The target was a DUF6504 domain-containing protein from Bacillota, possibly a single domain of it.

Target sequence: MARLVDRPVERLETGPGGGPRRFRALGRSWTVARVVEVWKDTGCWWAGEGEKVFFRLETACGRLVELYRDQEAGKWFIYRVYD

Starting nanobody, numbered sequentially along the chain: QVQLQESGGGLVQAGGSLRLSCAASGGTSSLIAMAWFRQAPGKAREFAAGINIFLGTTDYEDSVKGRFTISRDNAKNTMYLQMNSLKPEDTAVYYCAAGKRYSSRGAYYPENYDYWGKGTQVTVSS

In silico complex, binder last:
């Protein structure tokens, strides 16, 4: 089951190339075990949203999550959580 | 539209080396993945080496590990394949491929890549 959450990430550590390694979101800490998928998407351009880079991540606890980085703002968001 | 141009192919003796280049032009900012595939006569196009442009991670087909090295110059939008200790079995047309999406499970499959070069022939003689 996947839940769309689209909430800010509070703290995030990156590795080479700028990919996420560890982060805090939704009141808990997450450790990235593997980056499963990376893609770019354009937000609502008519509303002024810029390019986002999405990451589908396998976390250390076994849960799959999706993050994105808003490239214009330089901020990270947890987009989707899988059960 | 992304365009890919391979170069560096040719005829080489077994045990020799070649360096392939793939220059990317057009809307290259959308690219996340690049790879080299190869196709020997009478065989399907198969993955040789790939790179996640965003993370810098690389992956190799088992038969080329330790002999081939993929790299990328982000400033020039150019990917390279250094091929050492070449064998006659490496004879193939080598294709540059690029995609807007990287998938760790799907990186080995040609259908997951959006753009392709015309290919460059590599011939390794005994």

All structures and binding outcomes described here came from prediction rather than measurement.

The first mutant combined Ser29 to Asn in CDR1 with Tyr102 to Phe and Ser104 to Ala in CDR3, and was predicted to bind more tightly than the starting design. All three positions kept their backbone hydrogen bonds. Phe102 gained packing against target Val38, while Ala104 traded the serine's side-chain hydrogen bonds for packing against target Val36. Binder Arg105 also no longer lay near the like-charged target Arg34. No mutation could be credited individually, and all three entered the incumbent, the best design so far.

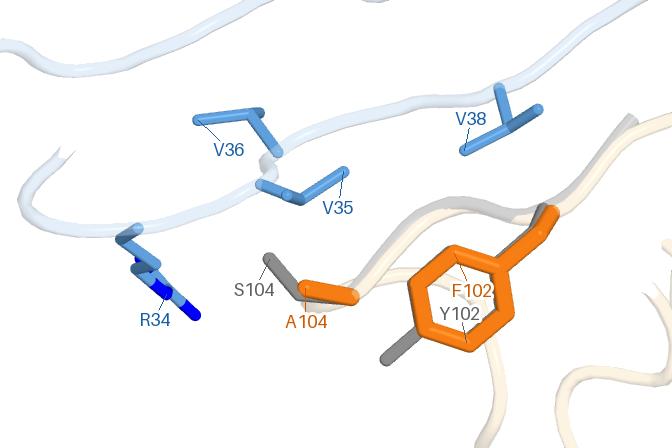
Ser104 to Ala and Tyr102 to Phe near target Arg34, Val36 and Val38, with old side chains gray, new ones orange and target residues blue. The close-ups each come from a single predicted structure, whose polar contacts are dashed; a bond that most other predictions lack is treated as absent in the text.

Against the incumbent, the reversion of Phe102 to Tyr gave weaker predicted binding. Either ring rested on target Val38, but with tyrosine, binder Ala104 lost its packing against target Val36. The added hydroxyl may have suited this nonpolar patch poorly.

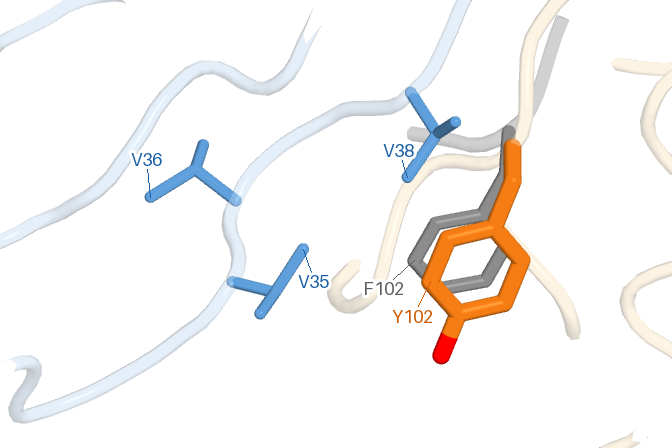
Phe102 to Tyr beside target Val35, Val36 and Val38.

With Ile32 to Gln in CDR1, and Phe102 to Gly and Ser103 to Arg in CDR3, binding was expected to be far poorer. The original residues had covered target Glu37, Val38 and Lys40, whereas the mutant could not be placed reliably. Removing two hydrophobic side chains from Val38 was one plausible cause.

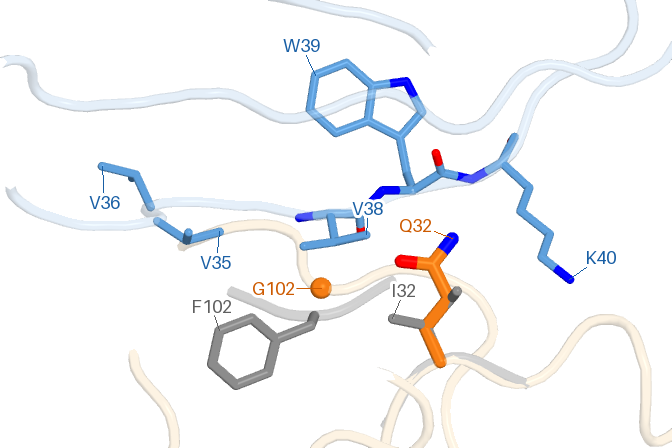
Ile32 to Gln and Phe102 to Gly, overlaid on the earlier pose, near target Val38, Trp39 and Lys40.

Taken alone, Phe54 to Ile in CDR2 was predicted to tighten binding. The ring had contacted target Val53 and Phe55; isoleucine kept the latter contact and reached target Val38 instead of Val53. A compact, branched hydrocarbon apparently fitted this hydrophobic patch better, and it was carried forward.

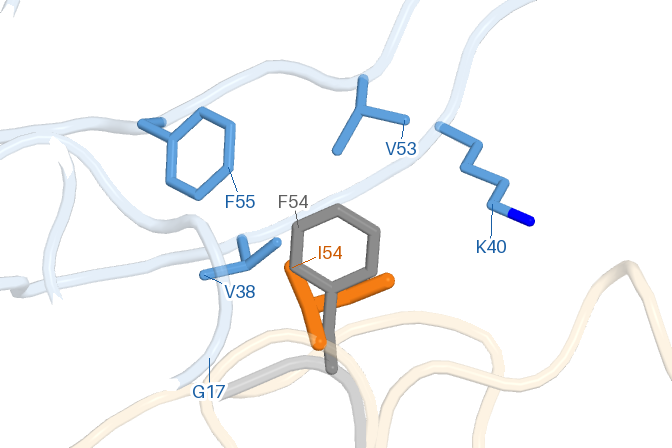
Phe54 to Ile among target Val38, Val53 and Phe55.

A mutant combining Ile54 to Val, Phe102 to Ala and Ser103 to Ile bound far more weakly than the incumbent in the prediction. Ser103 had only grazed target Val36 and Glu37, but the other two mutations shortened side chains that had rested on target Val38. No dependable binding mode emerged, and the three effects could not be separated.

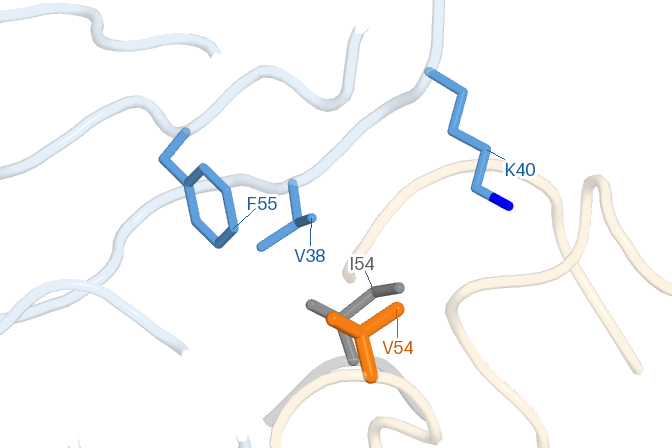
Ile54 to Val, overlaid on the earlier pose, near target Val38, Lys40 and Phe55.

When Ala104 to Ser was introduced, binding was expected to be comparable. Serine kept the backbone hydrogen bond and packing with target Val36, and added hydrogen bonds to that residue's backbone and to target Arg34. These may only have repaid the cost of removing water from the hydroxyl. The incumbent kept alanine.

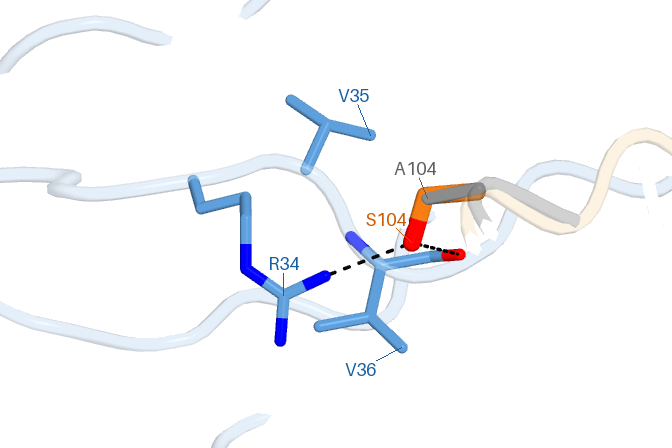
Ala104 to Ser beside target Arg34, Val35 and Val36.

Taken together, Ile54 to Arg and Leu55 to Val in CDR2, with Phe102 to Tyr, were predicted to weaken binding greatly. The replaced residues had covered target Val35, Val38 and Phe55, and the mutant's placement was uncertain. A charge and a shorter side chain at this hydrophobic surface may have compounded the penalty already seen for tyrosine.

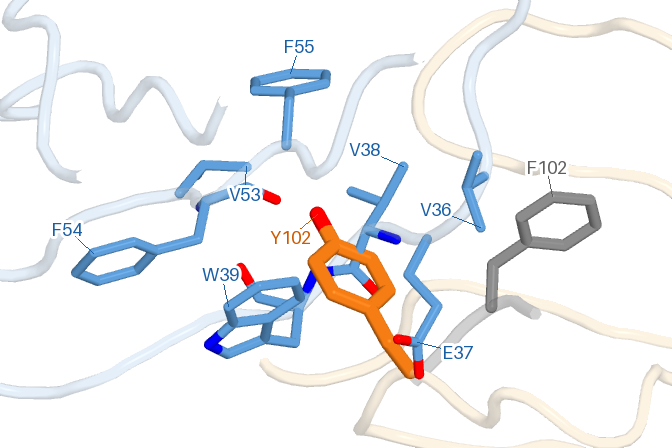
Phe102 to Tyr, overlaid on the earlier pose, near target Val36, Glu37, Val38 and Phe55.

Compared with the incumbent, the Arg105 to Glu mutant in CDR3 was the tighter predicted binder. Arginine had made no persistent contact, and glutamate only brushed target Arg34. With so little direct contact, attraction between opposite charges was the likeliest explanation. Glu105 was retained.

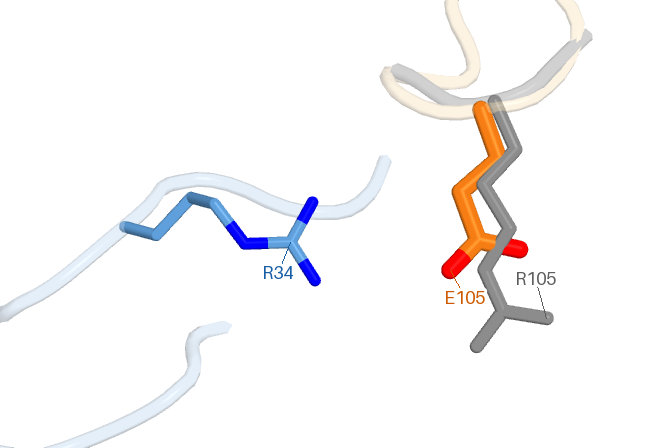
Arg105 to Glu near target Arg34.

With Phe102 to Gln, computed binding was far poorer. The backbone hydrogen bond to target Val38 survived, but packing on that residue vanished, as did that of binder Ala104 on target Val36. New contacts from binder Ile32 to target Trp39 and binder Leu55 to target Val38 apparently could not compensate for replacing the ring with a polar amide.

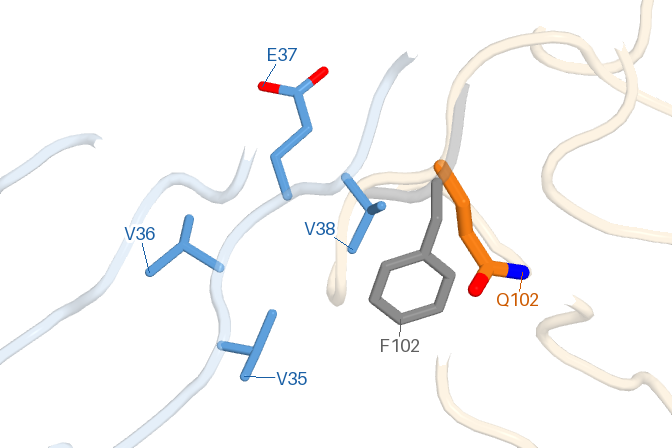
Phe102 to Gln beside target Val36, Glu37 and Val38.

On its own, Ile32 to Thr was predicted to strengthen binding. Isoleucine had lain against target Val38 and Lys40. Threonine instead touched target Val38 and Trp39 and hydrogen-bonded to the Val38 backbone, while binder Asn29 gained a hydrogen bond to target Glu51. Its hydroxyl probably satisfied an exposed polar group on the target strand while its methyl preserved packing. This mutant became the incumbent.

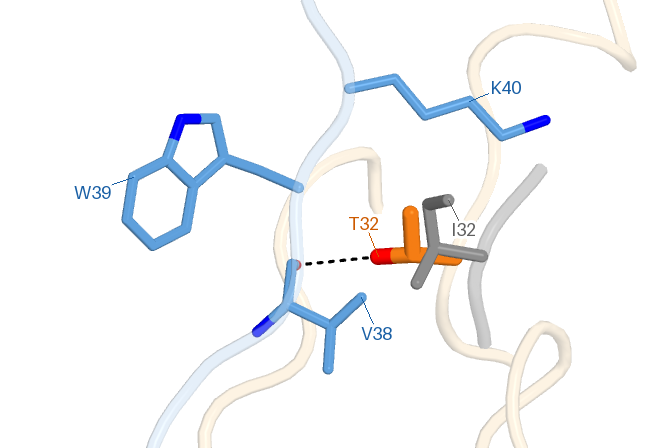
Ile32 to Thr beside target Val38, Trp39 and Lys40.

Relative to that incumbent, Leu55 to Phe gave much weaker modelled binding. The ring kept leucine's contacts with target Val35 and Phe55 and extended to target Gly18, Gly19 and Pro20. The broader contact did not explain the loss, although the larger side chain may have crowded the site.

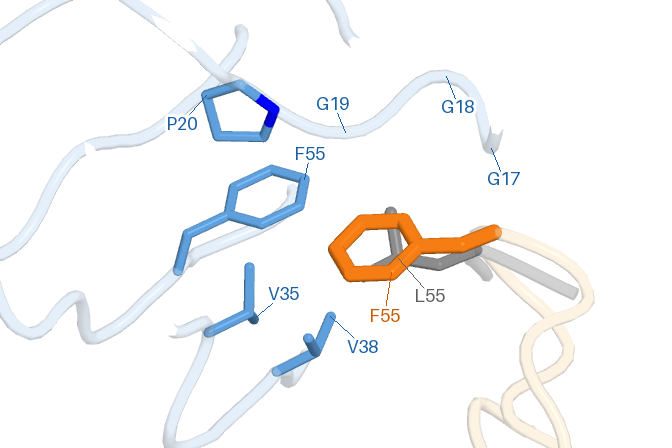
Binder Leu55 to Phe near target Gly18, Gly19, Pro20, Val35 and Phe55.

When Asn52 to Ser was made in CDR2, binding was expected to be poorer. Asparagine had lightly touched target Val38, and the shorter serine made no lasting contact. Binder Thr32 shifted its packing from target Val38 to Lys40, while binder Leu55 picked up Val38, suggesting that Asn52 helped position the surrounding side chains.

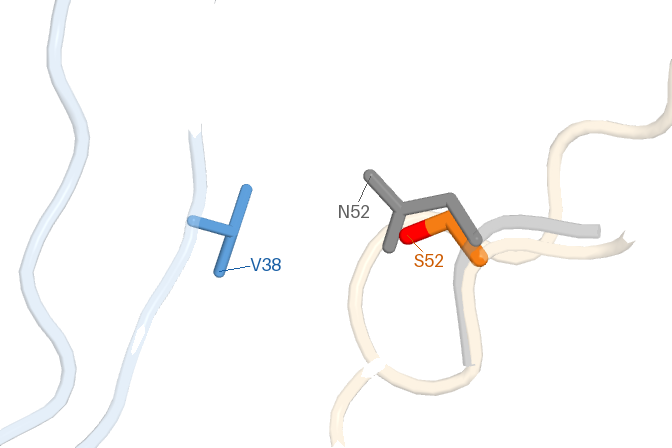
Asn52 to Ser near target Val38.

By itself, Thr32 to Tyr was predicted to make binding far weaker. Threonine had hydrogen-bonded to the backbone of target Val38 and nestled against Val38 and Trp39, but the mutant yielded no trustworthy complex. Tyrosine was probably too bulky and held its hydroxyl too far out to substitute.

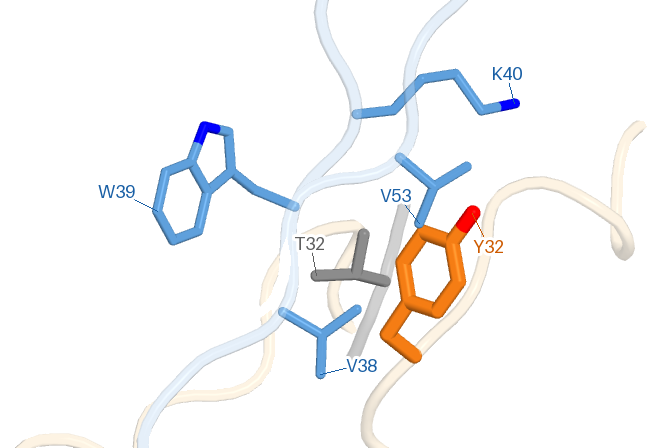
Thr32 to Tyr with target Val38, Trp39, Lys40 and Val53.

Set against the incumbent, the Phe102 to Gly mutant was a far weaker predicted binder. It kept the backbone hydrogen bond but lost packing on target Glu37 and Val38, and binder Leu55 lost contact with target Phe55. As with glutamine, backbone pairing seemed insufficient without the ring.

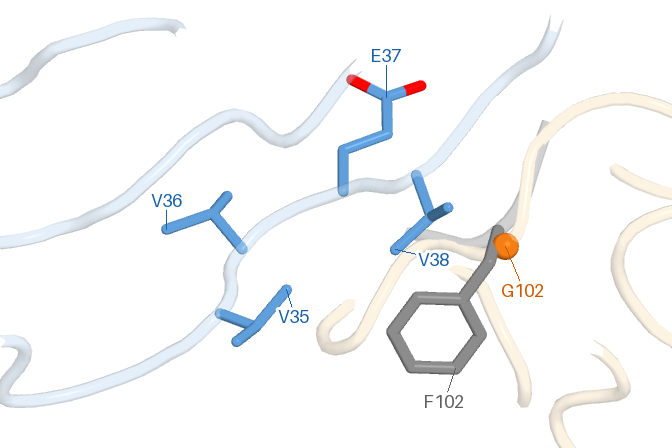
Phe102 to Gly beside target Val36, Glu37 and Val38.

With Ile54 to Pro, binding was expected to be much poorer. Proline still touched target Val38 but exchanged target Phe55 for Val53, and binder Thr32 gained contact with target Lys40. Both the lost aromatic partner and proline's constraint on the CDR2 backbone may have contributed.

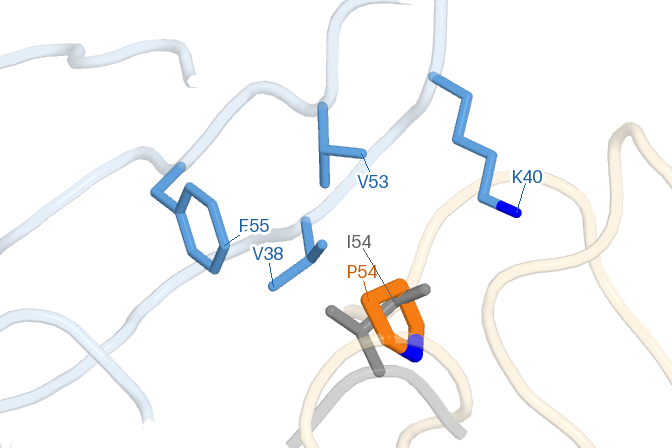
Ile54 to Pro among target Val38, Val53 and Phe55.

Taken alone, Arg101 to Gln in CDR3 was predicted to loosen binding. Packing against target Trp39 persisted, but the salt bridge to target Glu37 became a hydrogen bond from a neutral amide. This suggested that the positive charge itself was useful.

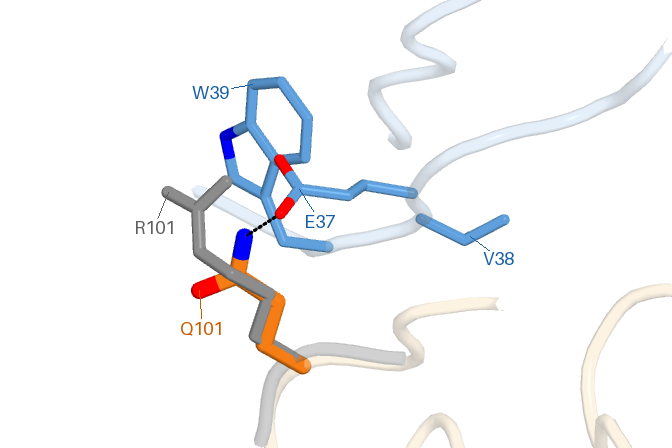
Arg101 to Gln beside target Glu37 and Trp39.

A mutant carrying Asn29 to Gln, Asn52 to Met and Glu105 to Tyr showed weaker computed binding than the incumbent. Gln29 lost the hydrogen bond to target Glu51, Met52 settled against target Val38, and binder Leu55 exchanged target Val35 for Gly19. Glu105 had by then formed a salt bridge with target Arg34; tyrosine replaced it with hydrogen bonds to target Arg34 and Glu58 and packing against both and Val36. The lost interactions may have outweighed the new ones, but no single mutation could be blamed.

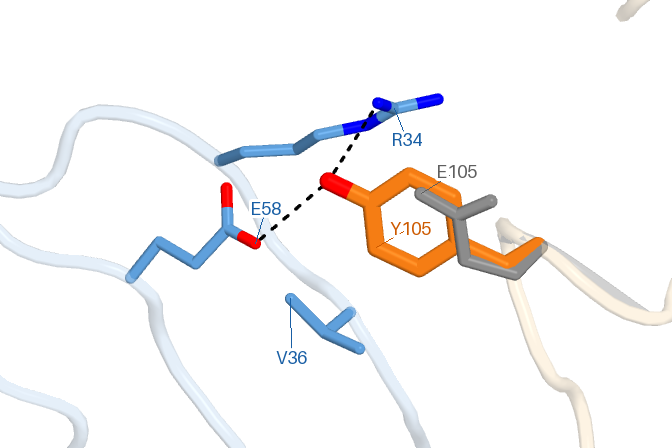
Glu105 to Tyr near target Arg34, Val36 and Glu58.

When Ile54 to Thr was introduced, binding was expected to be poorer. Threonine retained contact with target Val38 but not Phe55, while binder Thr32 again reached target Lys40. Although branched like isoleucine, it was probably too small and polar for this patch.

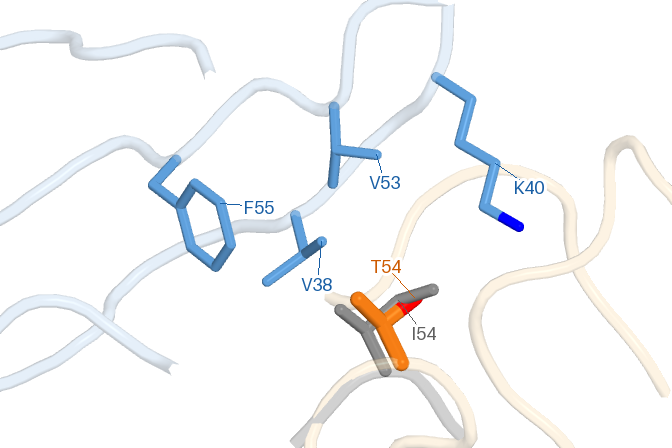
Ile54 to Thr near target Val38, Lys40 and Phe55.

The best design overall therefore carried Ser29 to Asn, Ile32 to Thr, Phe54 to Ile, Tyr102 to Phe, Ser104 to Ala and Arg105 to Glu. It was predicted to bind far better than the starting nanobody, with a confidently modelled interface.

Final sequence: QVQLQESGGGLVQAGGSLRLSCAASGGTNSLTAMAWFRQAPGKAREFAAGINIILGTTDYEDSVKGRFTISRDNAKNTMYLQMNSLKPEDTAVYYCAAGKRFSAEGAYYPENYDYWGKGTQVTVSS

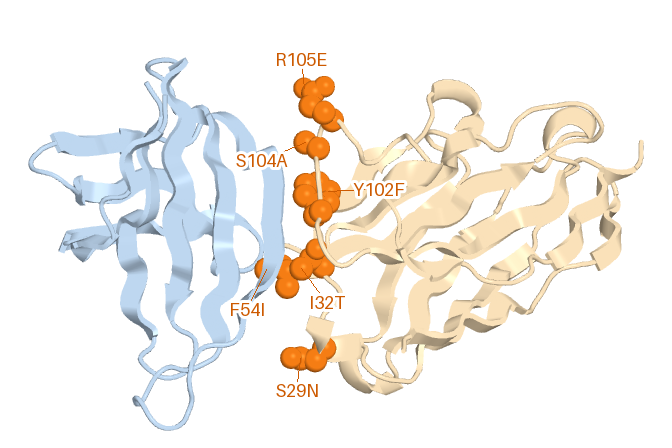
The final complex, with the target pale blue, the binder pale orange and side chains that differ from the start as orange spheres.

Overall, the predictions favored a binder that paired its CDR3 backbone, at positions 102 and 104, with the target strand at Val38 and Val36, and covered target Val35, Val38 and Phe55 with well-sized nonpolar side chains. That meant phenylalanine at binder position 102, isoleucine at 54 and leucine at 55, with alanine or serine serving equally at 104. Around this core, they favored a small hydrogen-bonding threonine at 32, asparagine at 52, and complementary charges, with binder Arg101 facing target Glu37 and binder Glu105 facing target Arg34. Binder Asn29 hydrogen-bonded to target Lys40 and Glu51, although its contribution was never isolated. The predictions disfavored removing or hydroxylating the ring at 102, placing aromatic bulk at 32, 54 or 55, using proline or threonine at 54, and neutralizing 101. Additional contacts alone did not reliably improve predicted binding.